Q: The target is the HMA domain of the rice disease resistance protein RGA5: RTKIVVKVHMPCGKSRAKAMALAASVNGVDSVEITGEDKDRLVVVGRGIDPVRLVALLREKCGLAELLMV

The starting antibody Fv, with heavy (HC) and light (LC) chains each numbered sequentially, is: VH: QVQLQESGAGLVKPSETLSLTCGVAGGSIRYRIWSWIRQPPGKGLEWIGEIFGNIYTSYNPSLKSRVTISVDTSKSQFSLKLSSVTAADTAVYYCARGAFSGGGLMTLGYWGQGTLVTVSS VL: DIQMTQSPSILSASVGDRVTITCRASQSINNELAWYQQKPGKAPTLVIYDASKLASGVPSRFSGTESGTEFTLTISSLQPDDFATYYCQQDYDDPDTFGQGTKLEIK

Predicted starting complex, target first:
């Protein structure tokens, strides 16, 4: 299993919902969780996840996205 | 393939509560934005509101005081309640979900067939 | 609230025609605009998302463009199946709003 953590700018409930829904759409994703004191860490767990595609989609729709852990 | 189906009473008396359920088949209800839209006969589309789990709910300000949207993950369904209805609430009601396969995140790529709810005494 | 104004309200055209439907937003919505097609008695179906991207299964004769706050749906060679009502929708800001619709009918 793969655990990916992406820092994403998600200032409100709508932006958090968008980020989670988008991440969950990527092939291989089993679960998505938001963590961190500022609620800016998207934790994505699954199998065979392409981290480049995940970050690219987040950057396209959610703005700044930074891969923190693969 | 994801399939959505509205269900509920087709006739509601004025001042009572309109209550509809959307059943979701062929896909997960988790991690999706679920929407309700209505269309009065012969008129355009009106967004009622949307929900994402227990994290986000948003309602059309014109309906906000009367509307509640909720999700039940154990039953793979989400619901609409609209209180204090009048004849102006007569419409076809649709449930919908955003699509990622051939559609955008917030755009409504999957729609139920719609159900007419008539408000009449 | 963001107002979405469609024009024309009714468009009469013949099979084979090139037709254009316009939707104007009252403020910037970036590319967060969708186009839907609806036939009588049926639910709407997604045609265009993100202003210009073709939804899965939609024929390539459909296209969308944007310029500032003005968005255009074009059908390059109208087919019998294309006679329907078309709605634009913005999802940039709450509440989501639809245009009033454009009925595309046979001349």
């Amino acid at each position: 299993r793969t655990k990916i953590v992406v820092k994403v700018h998600m200032p409100c409930g709508k932006s958090r919902a968008k980020a989670m829904a988008l991440a969950a759409s990527v092939n291989g994703v089993d679960s998505v969780e938001i963590t961190g004191e500022d609620k800016d860490r998207l934790v994505v767990v699954g199998r065979g996840i392409d981290p480049v595609r995940l970050v690219a989609l987040l950057r396209e729709k959610c703005g700044l996205a930074e891969l923190l852990m693969v | 393939q994801v399939q959505l189906q509205e269900s509920g009473a087709g006739l509601v008396k004025p001042s009572e509560t309109l209550s509809l359920t959307c059943g979701v088949a062929g896909g997960s209800i988790r991690y999706r934005i679920w929407s309700w839209i209505r269309q009065p006969p012969g008129k355009g589309l009106e967004w009622i509101g949307e929900i994402f789990g227990n994290i986000y709910t948003s309602y059309n300000p014109s309906l906000k005081s009367r509307v509640t949207i909720s999700v039940d993950t154990s039953k793979s369904q989400f619901s609409l309640k609209l209180s204090s209805v009048t004849a102006a609430d007569t419409a076809v009601y649709y449930c919908a979900r955003g699509a990622f396969s051939g559609g955008g995140l917030m755009t409504l790529g999957y729609w139920g067939q719609g159900t007419l709810v008539t408000v009449s005494s | 609230d963001i107002q979405m104004t469609q024009s024309p309200s009714i468009l009469s055209a013949s099979v084979g025609d090139r037709v254009t439907i316009t939707c104007r937003a009252s403020q910037s919505i970036n590319n967060e605009l969708a186009w839907y097609q609806q036939k009588p008695g049926k639910a709407p179906t997604l045609v265009i998302y993100d202003a210009s991207k073709l939804a899965s299964g939609v024929p390539s004769r459909f296209s969308g463009t944007e310029s500032g706050t003005e968005f255009t749906l074009t059908i390059s060679s109208l087919q019998p199946d294309d006679f329907a009502t078309y709605y634009c929708q913005q999802d940039y800001d709450d509440p989501d709003t639809f245009g009033q619709g454009t009925k595309l009918e046979i001349k």

A: Every gain, loss or lack of change described here, like every structure, is computed rather than measured.

Q: What happens with HC Y31M and LC D94E?

A: The mutant ranks lower than the start. In CDR-H1, tyrosine lies against target M20, A24, S31 and V32 and hydrogen-bonds to the V32 backbone; methionine loses M20 and V32. LC E94 still reaches target K14, but without the salt bridge. Either loss could matter.

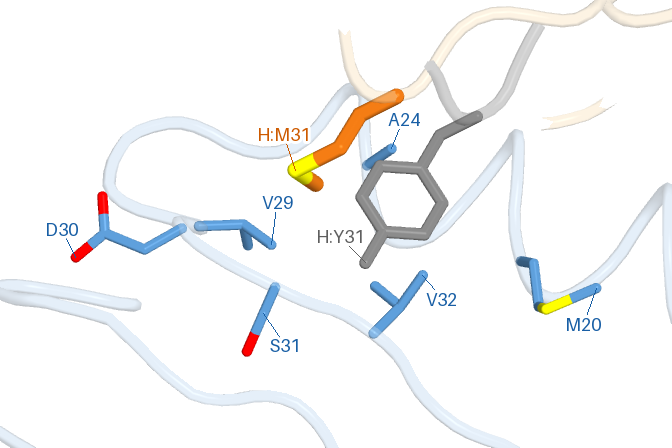
HC Y31M near target M20, A24 and V32, with the old side chain gray, the new one orange and target residues blue. Dashes in these pictures mark polar contacts in a single prediction; the text counts only contacts that most of the models share.

Q: And HC R30G with LC D94Q?

A: That ranks far lower. HC R30 has no stable contact, while glutamine removes a charge paired with target K14. The mutant cannot be placed reliably, so its contacts are unknown.

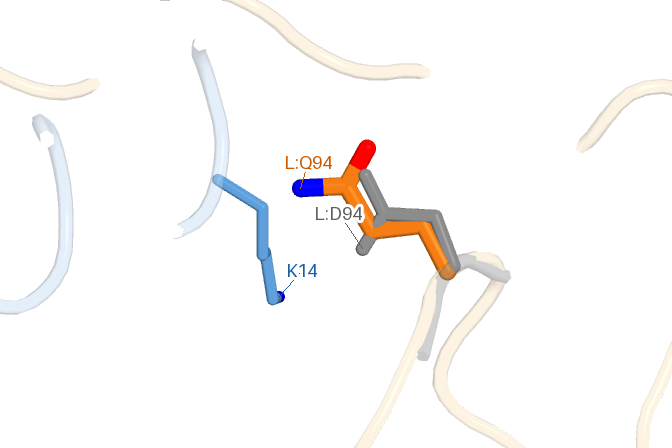
LC D94Q near target K14, with the old binder overlaid on the new pose.

Q: What about LC D96E?

A: It ranks about level, so the start remains the running best. The longer side chain turns a marginal CDR-L3 contact with target K14 into a salt bridge, perhaps offset by lost HC contacts with target A21 and S25.

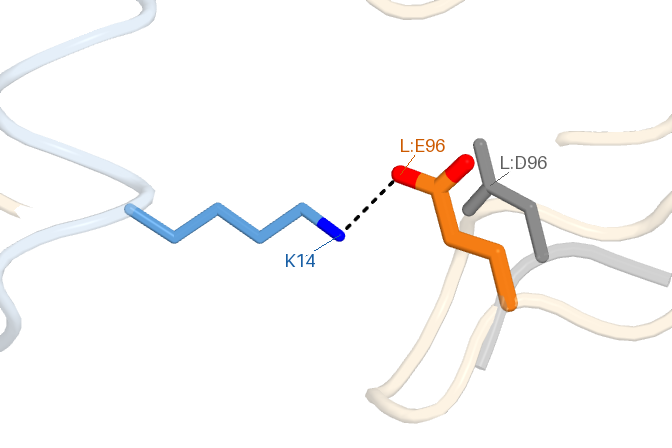
LC D96E beside target K14.

Q: How do HC F100I and T107G fare?

A: They rank higher and become the running best. In CDR-H3, isoleucine keeps phenylalanine's contacts with target A21 and S25 but leaves L22. HC 107 has no lasting contact either way. Elsewhere, HC I33 meets target A17 and the LC D91 backbone bonds to target K18, so the smaller residues may let the loops settle differently.

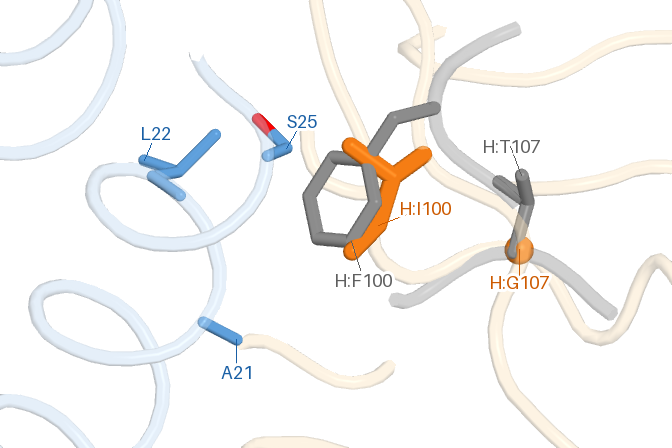
HC F100I and T107G with target A21, L22 and S25.

Q: What of HC Y56R with M106E?

A: This mutant ranks far lower and has no reliable pose. HC Y56, in CDR-H2, covers target G13, K14 and A17, whereas HC M106 now lacks a stable contact. Arginine may be a poor neighbor for that lysine, though its effect is not isolated.

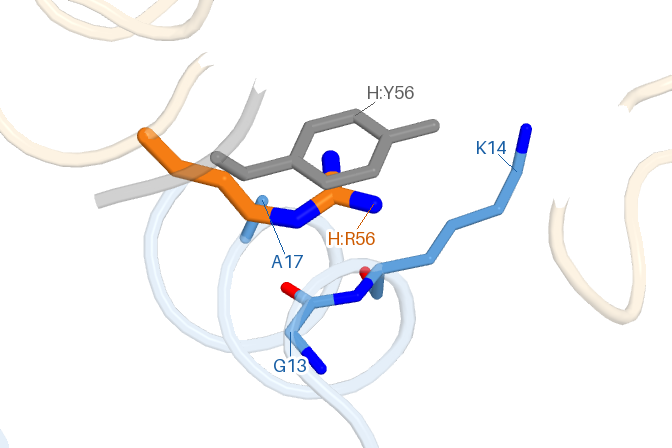
HC Y56R with target G13, K14 and A17.

Q: And HC G104E with M106L?

A: The pair ranks lower. Glycine only grazes target K61, while glutamate sits near the similarly charged target E60; HC 106 stays disengaged. HC L105 loses target L22, and LC K53 loses its salt bridge to target E60. Neither substitution can be singled out.

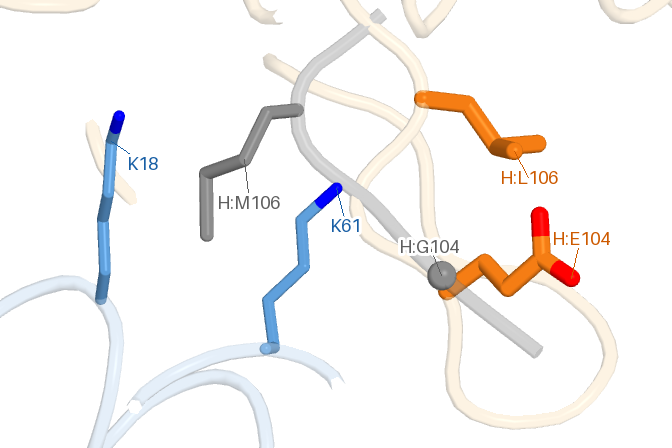
HC G104E and M106L with target K18 and K61.

Q: What do HC G103H and LC K53D do?

A: The rank hardly moves, and neither is kept. HC 103 goes from brushing target L57 and E60 to a backbone hydrogen bond with K61. In CDR-L2, aspartate gives up lysine's salt bridge to target E60. These effects may cancel.

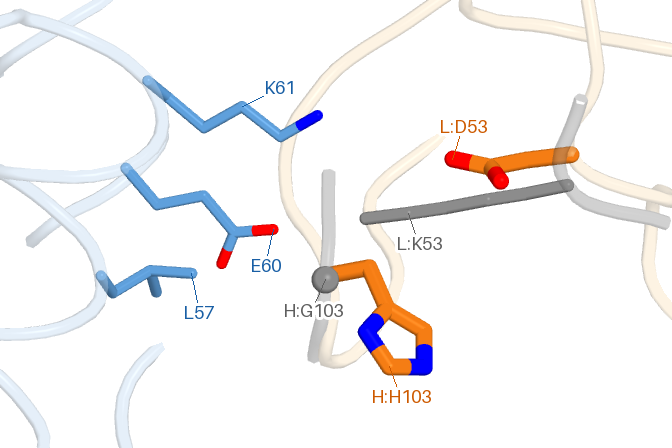
HC G103H and LC K53D near target L57, E60 and K61.

Q: How about HC I100V with G107T?

A: It ranks slightly lower. The shorter valine retains target S25 but loses A21, and the restored threonine makes no stable contact. The salt bridge from HC E50 to target K14 also disappears, suggesting a somewhat looser fit.

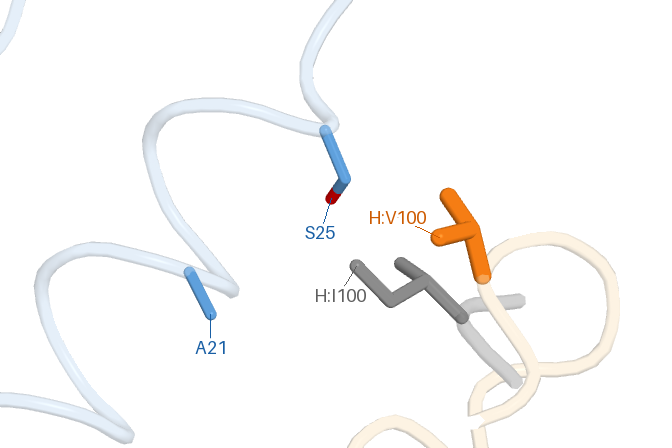
HC I100V beside target A21 and S25.

Q: And LC A55Q?

A: It ranks about the same and is dropped. Neither residue engages the target from this CDR-L2 position. Indirect changes go both ways: HC I100 reaches target L22, while LC K53 loses target E60.

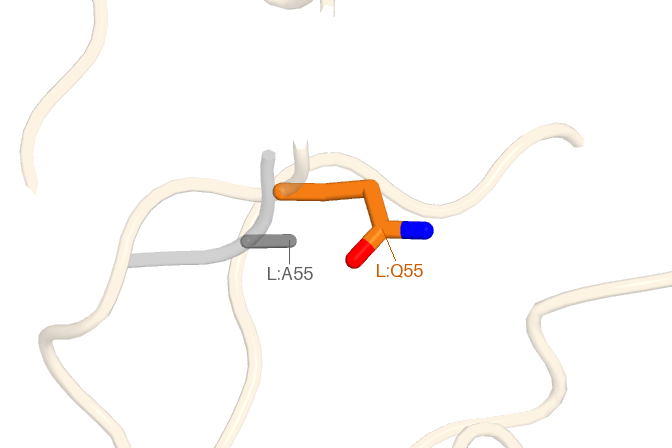
LC A55Q, with no target residue close enough to draw.

Q: What comes of HC G98L and LC P95H?

A: This mutant ranks higher, and both substitutions carry forward. Neither position holds the target before or after, so they may act by reshaping CDR-H3 and CDR-L3. LC D91 gains salt bridges to target K14 and K18, and the LC D93 backbone bonds to K14, while LC D94 and LC K53 lose their salt bridges.

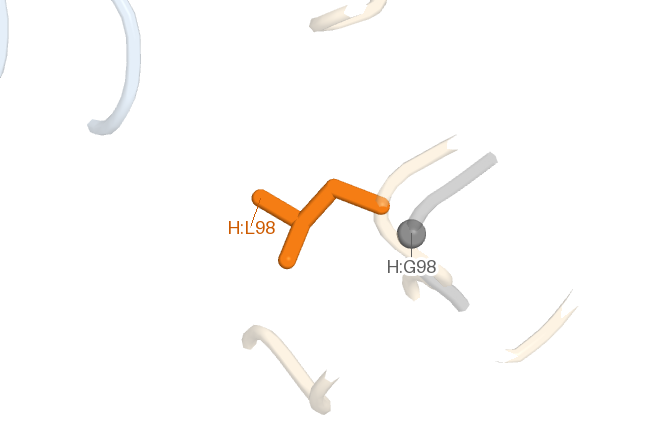
HC G98L, with no target residue near enough to show.

Q: What about LC A55L with D93S?

A: The ranking is essentially unchanged, so the running best stands. LC 55 remains out of contact. Serine preserves aspartate's hydrogen bond to target K14, which comes from the backbone. LC D91 trades its salt bridges for a backbone bond to that lysine.

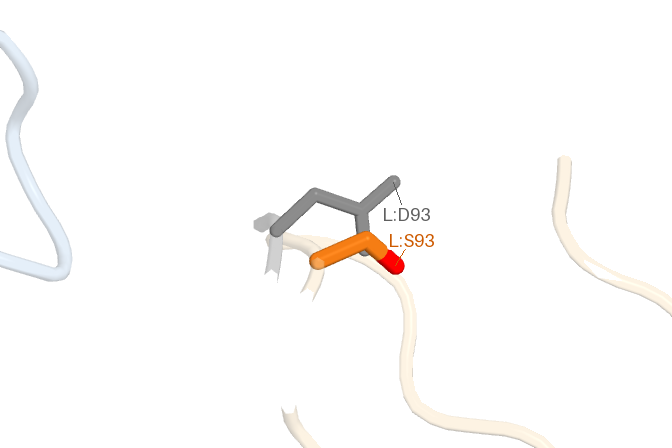
LC D93S, with no target residue drawn.

Q: And HC G104E alone?

A: It ranks higher and joins the running best. A faint contact with target L22 gives way to a glutamate near target E60, which does not explain the gain. The earlier mutant containing it also had HC M106L and a different background, and either could account for the contrast.

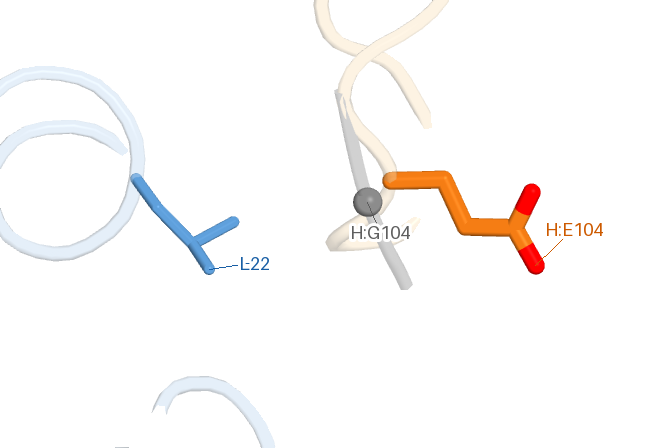
HC G104E near target L22.

Q: How do HC G102W and G103L do?

A: They rank lower. Both glycines skim the target around R53. Leucine now rests against target S25, V26 and L57, but tryptophan finds no stable partner. Lost loop flexibility or an exposed ring might outweigh the added contact.

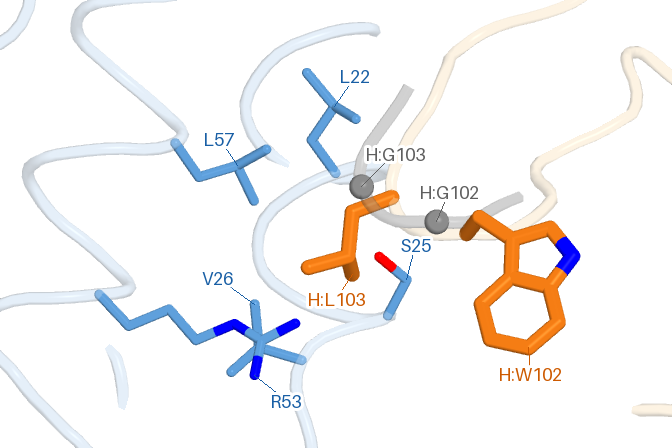
HC G102W and G103L with target L22, S25, V26, R53 and L57.

Q: What about HC R32H with LC D93S?

A: The pair ranks higher and is retained. Arginine only brushes target A21, histidine has no lasting contact, and serine keeps the backbone bond to target K14. The contacts offer no clear reason, though shedding positive charge may suit this lysine-rich surface.

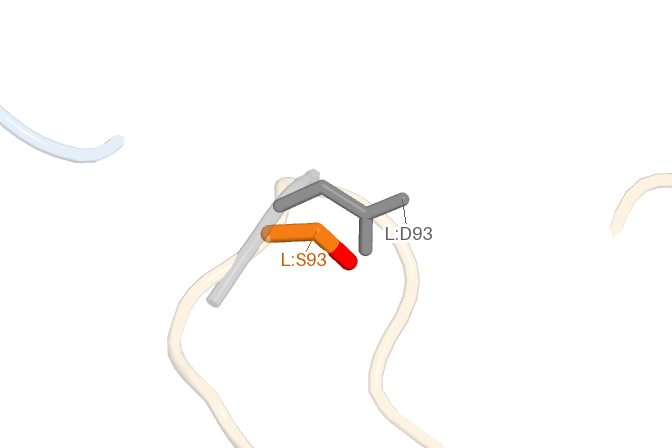
LC D93S, shown without target residues.

Q: And HC Y31G with Y56R?

A: Together they rank far lower. Glycine loses the hold on target S31 and V32, including the hydrogen bond, and scarcely reaches A24. Arginine still meets target G13 and K14, even bonding to the G13 backbone, but loses A17. Removing both rings probably costs too much close-fitting surface.

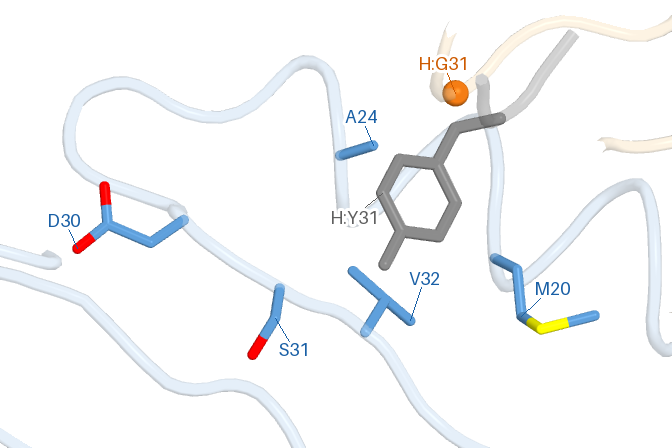
HC Y31G near target A24, S31 and V32.

Q: What happens with HC F52I and I55V?

A: The mutant ranks lower. Both CDR-H2 positions still touch target M20, and isoleucine keeps A17, but phenylalanine's contact with A21 is gone. The smaller side chains probably cover this nonpolar helix face less fully.

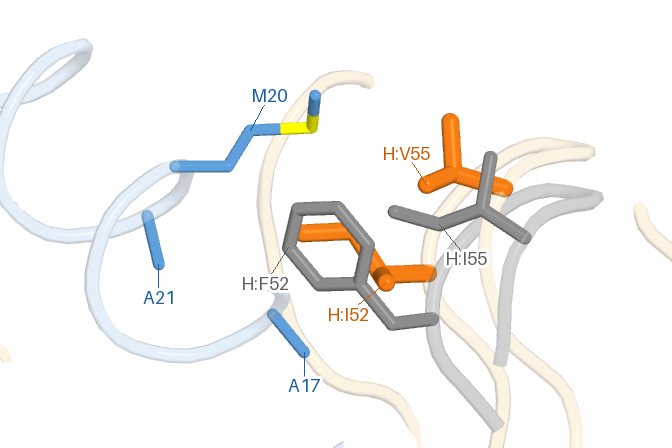
HC F52I and I55V with target A17, M20 and A21.

Q: And HC Y31R with LC D94Q?

A: That ranks lower than the running best. Arginine hydrogen-bonds to the target backbone at A24, V29 and D30 but abandons S31 and V32. Glutamine replaces marginal contacts with a fit against target C12 and bonds to the G13 and K14 backbone. The added bonds apparently cannot make up for what is removed.

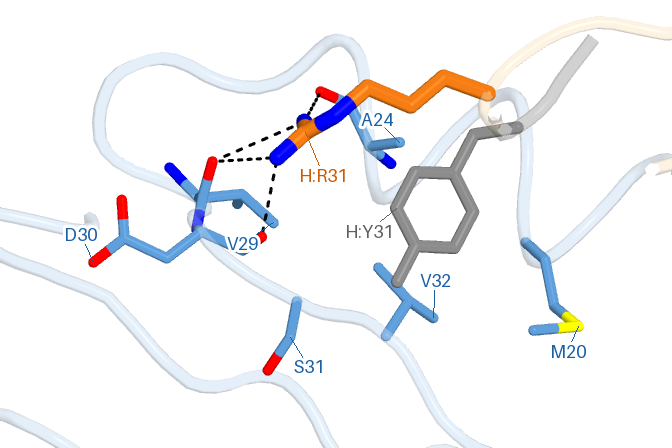
HC Y31R near target A24, V29, D30, S31 and V32.

Q: Which design is best overall?

A: The one carrying HC R32H, G98L, F100I, G104E and T107G with LC D93S and P95H. It ranks far higher than the start, and its interface is confidently predicted. Its sequence is: VH: QVQLQESGAGLVKPSETLSLTCGVAGGSIRYHIWSWIRQPPGKGLEWIGEIFGNIYTSYNPSLKSRVTISVDTSKSQFSLKLSSVTAADTAVYYCARLAISGGELMGLGYWGQGTLVTVSS VL: DIQMTQSPSILSASVGDRVTITCRASQSINNELAWYQQKPGKAPTLVIYDASKLASGVPSRFSGTESGTEFTLTISSLQPDDFATYYCQQDYSDHDTFGQGTKLEIK

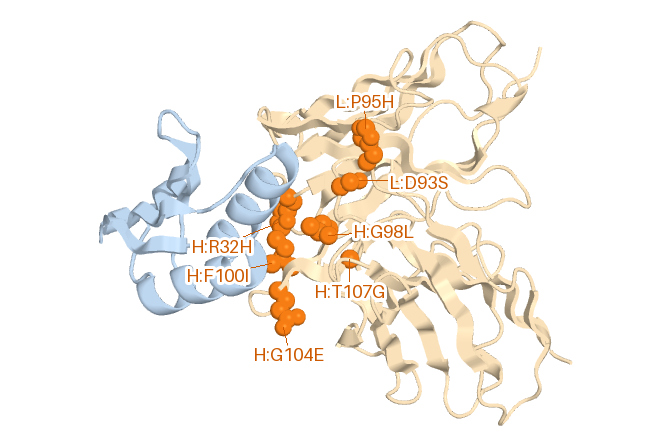
The final complex, with the target pale blue, the binder pale orange and side chains that differ from the start as orange spheres.

Q: What does this target want from a binder?

A: The predictions favor aromatic and aliphatic cover along the target helix: HC Y56 over G13, K14 and A17, HC F52 over A17, M20 and A21, and HC I33, I55, I100 and L105 alongside. At HC 31 they favor tyrosine, which spans target A24 and the strand at S31 and V32.

For target K14 and K18, they favor acidic partners: HC E50 and LC D96 for the first, LC E32 and D91 for the second. LC 93 contributes through its backbone and needs no charge. Loop positions without direct contacts also appear to matter.

The predictions disfavor mutants that replace the rings at HC 31, 52 or 56, or put bulky residues at both HC 102 and 103, although all that evidence comes from paired substitutions. An extra salt bridge or hydrogen bond does not by itself ensure stronger predicted binding.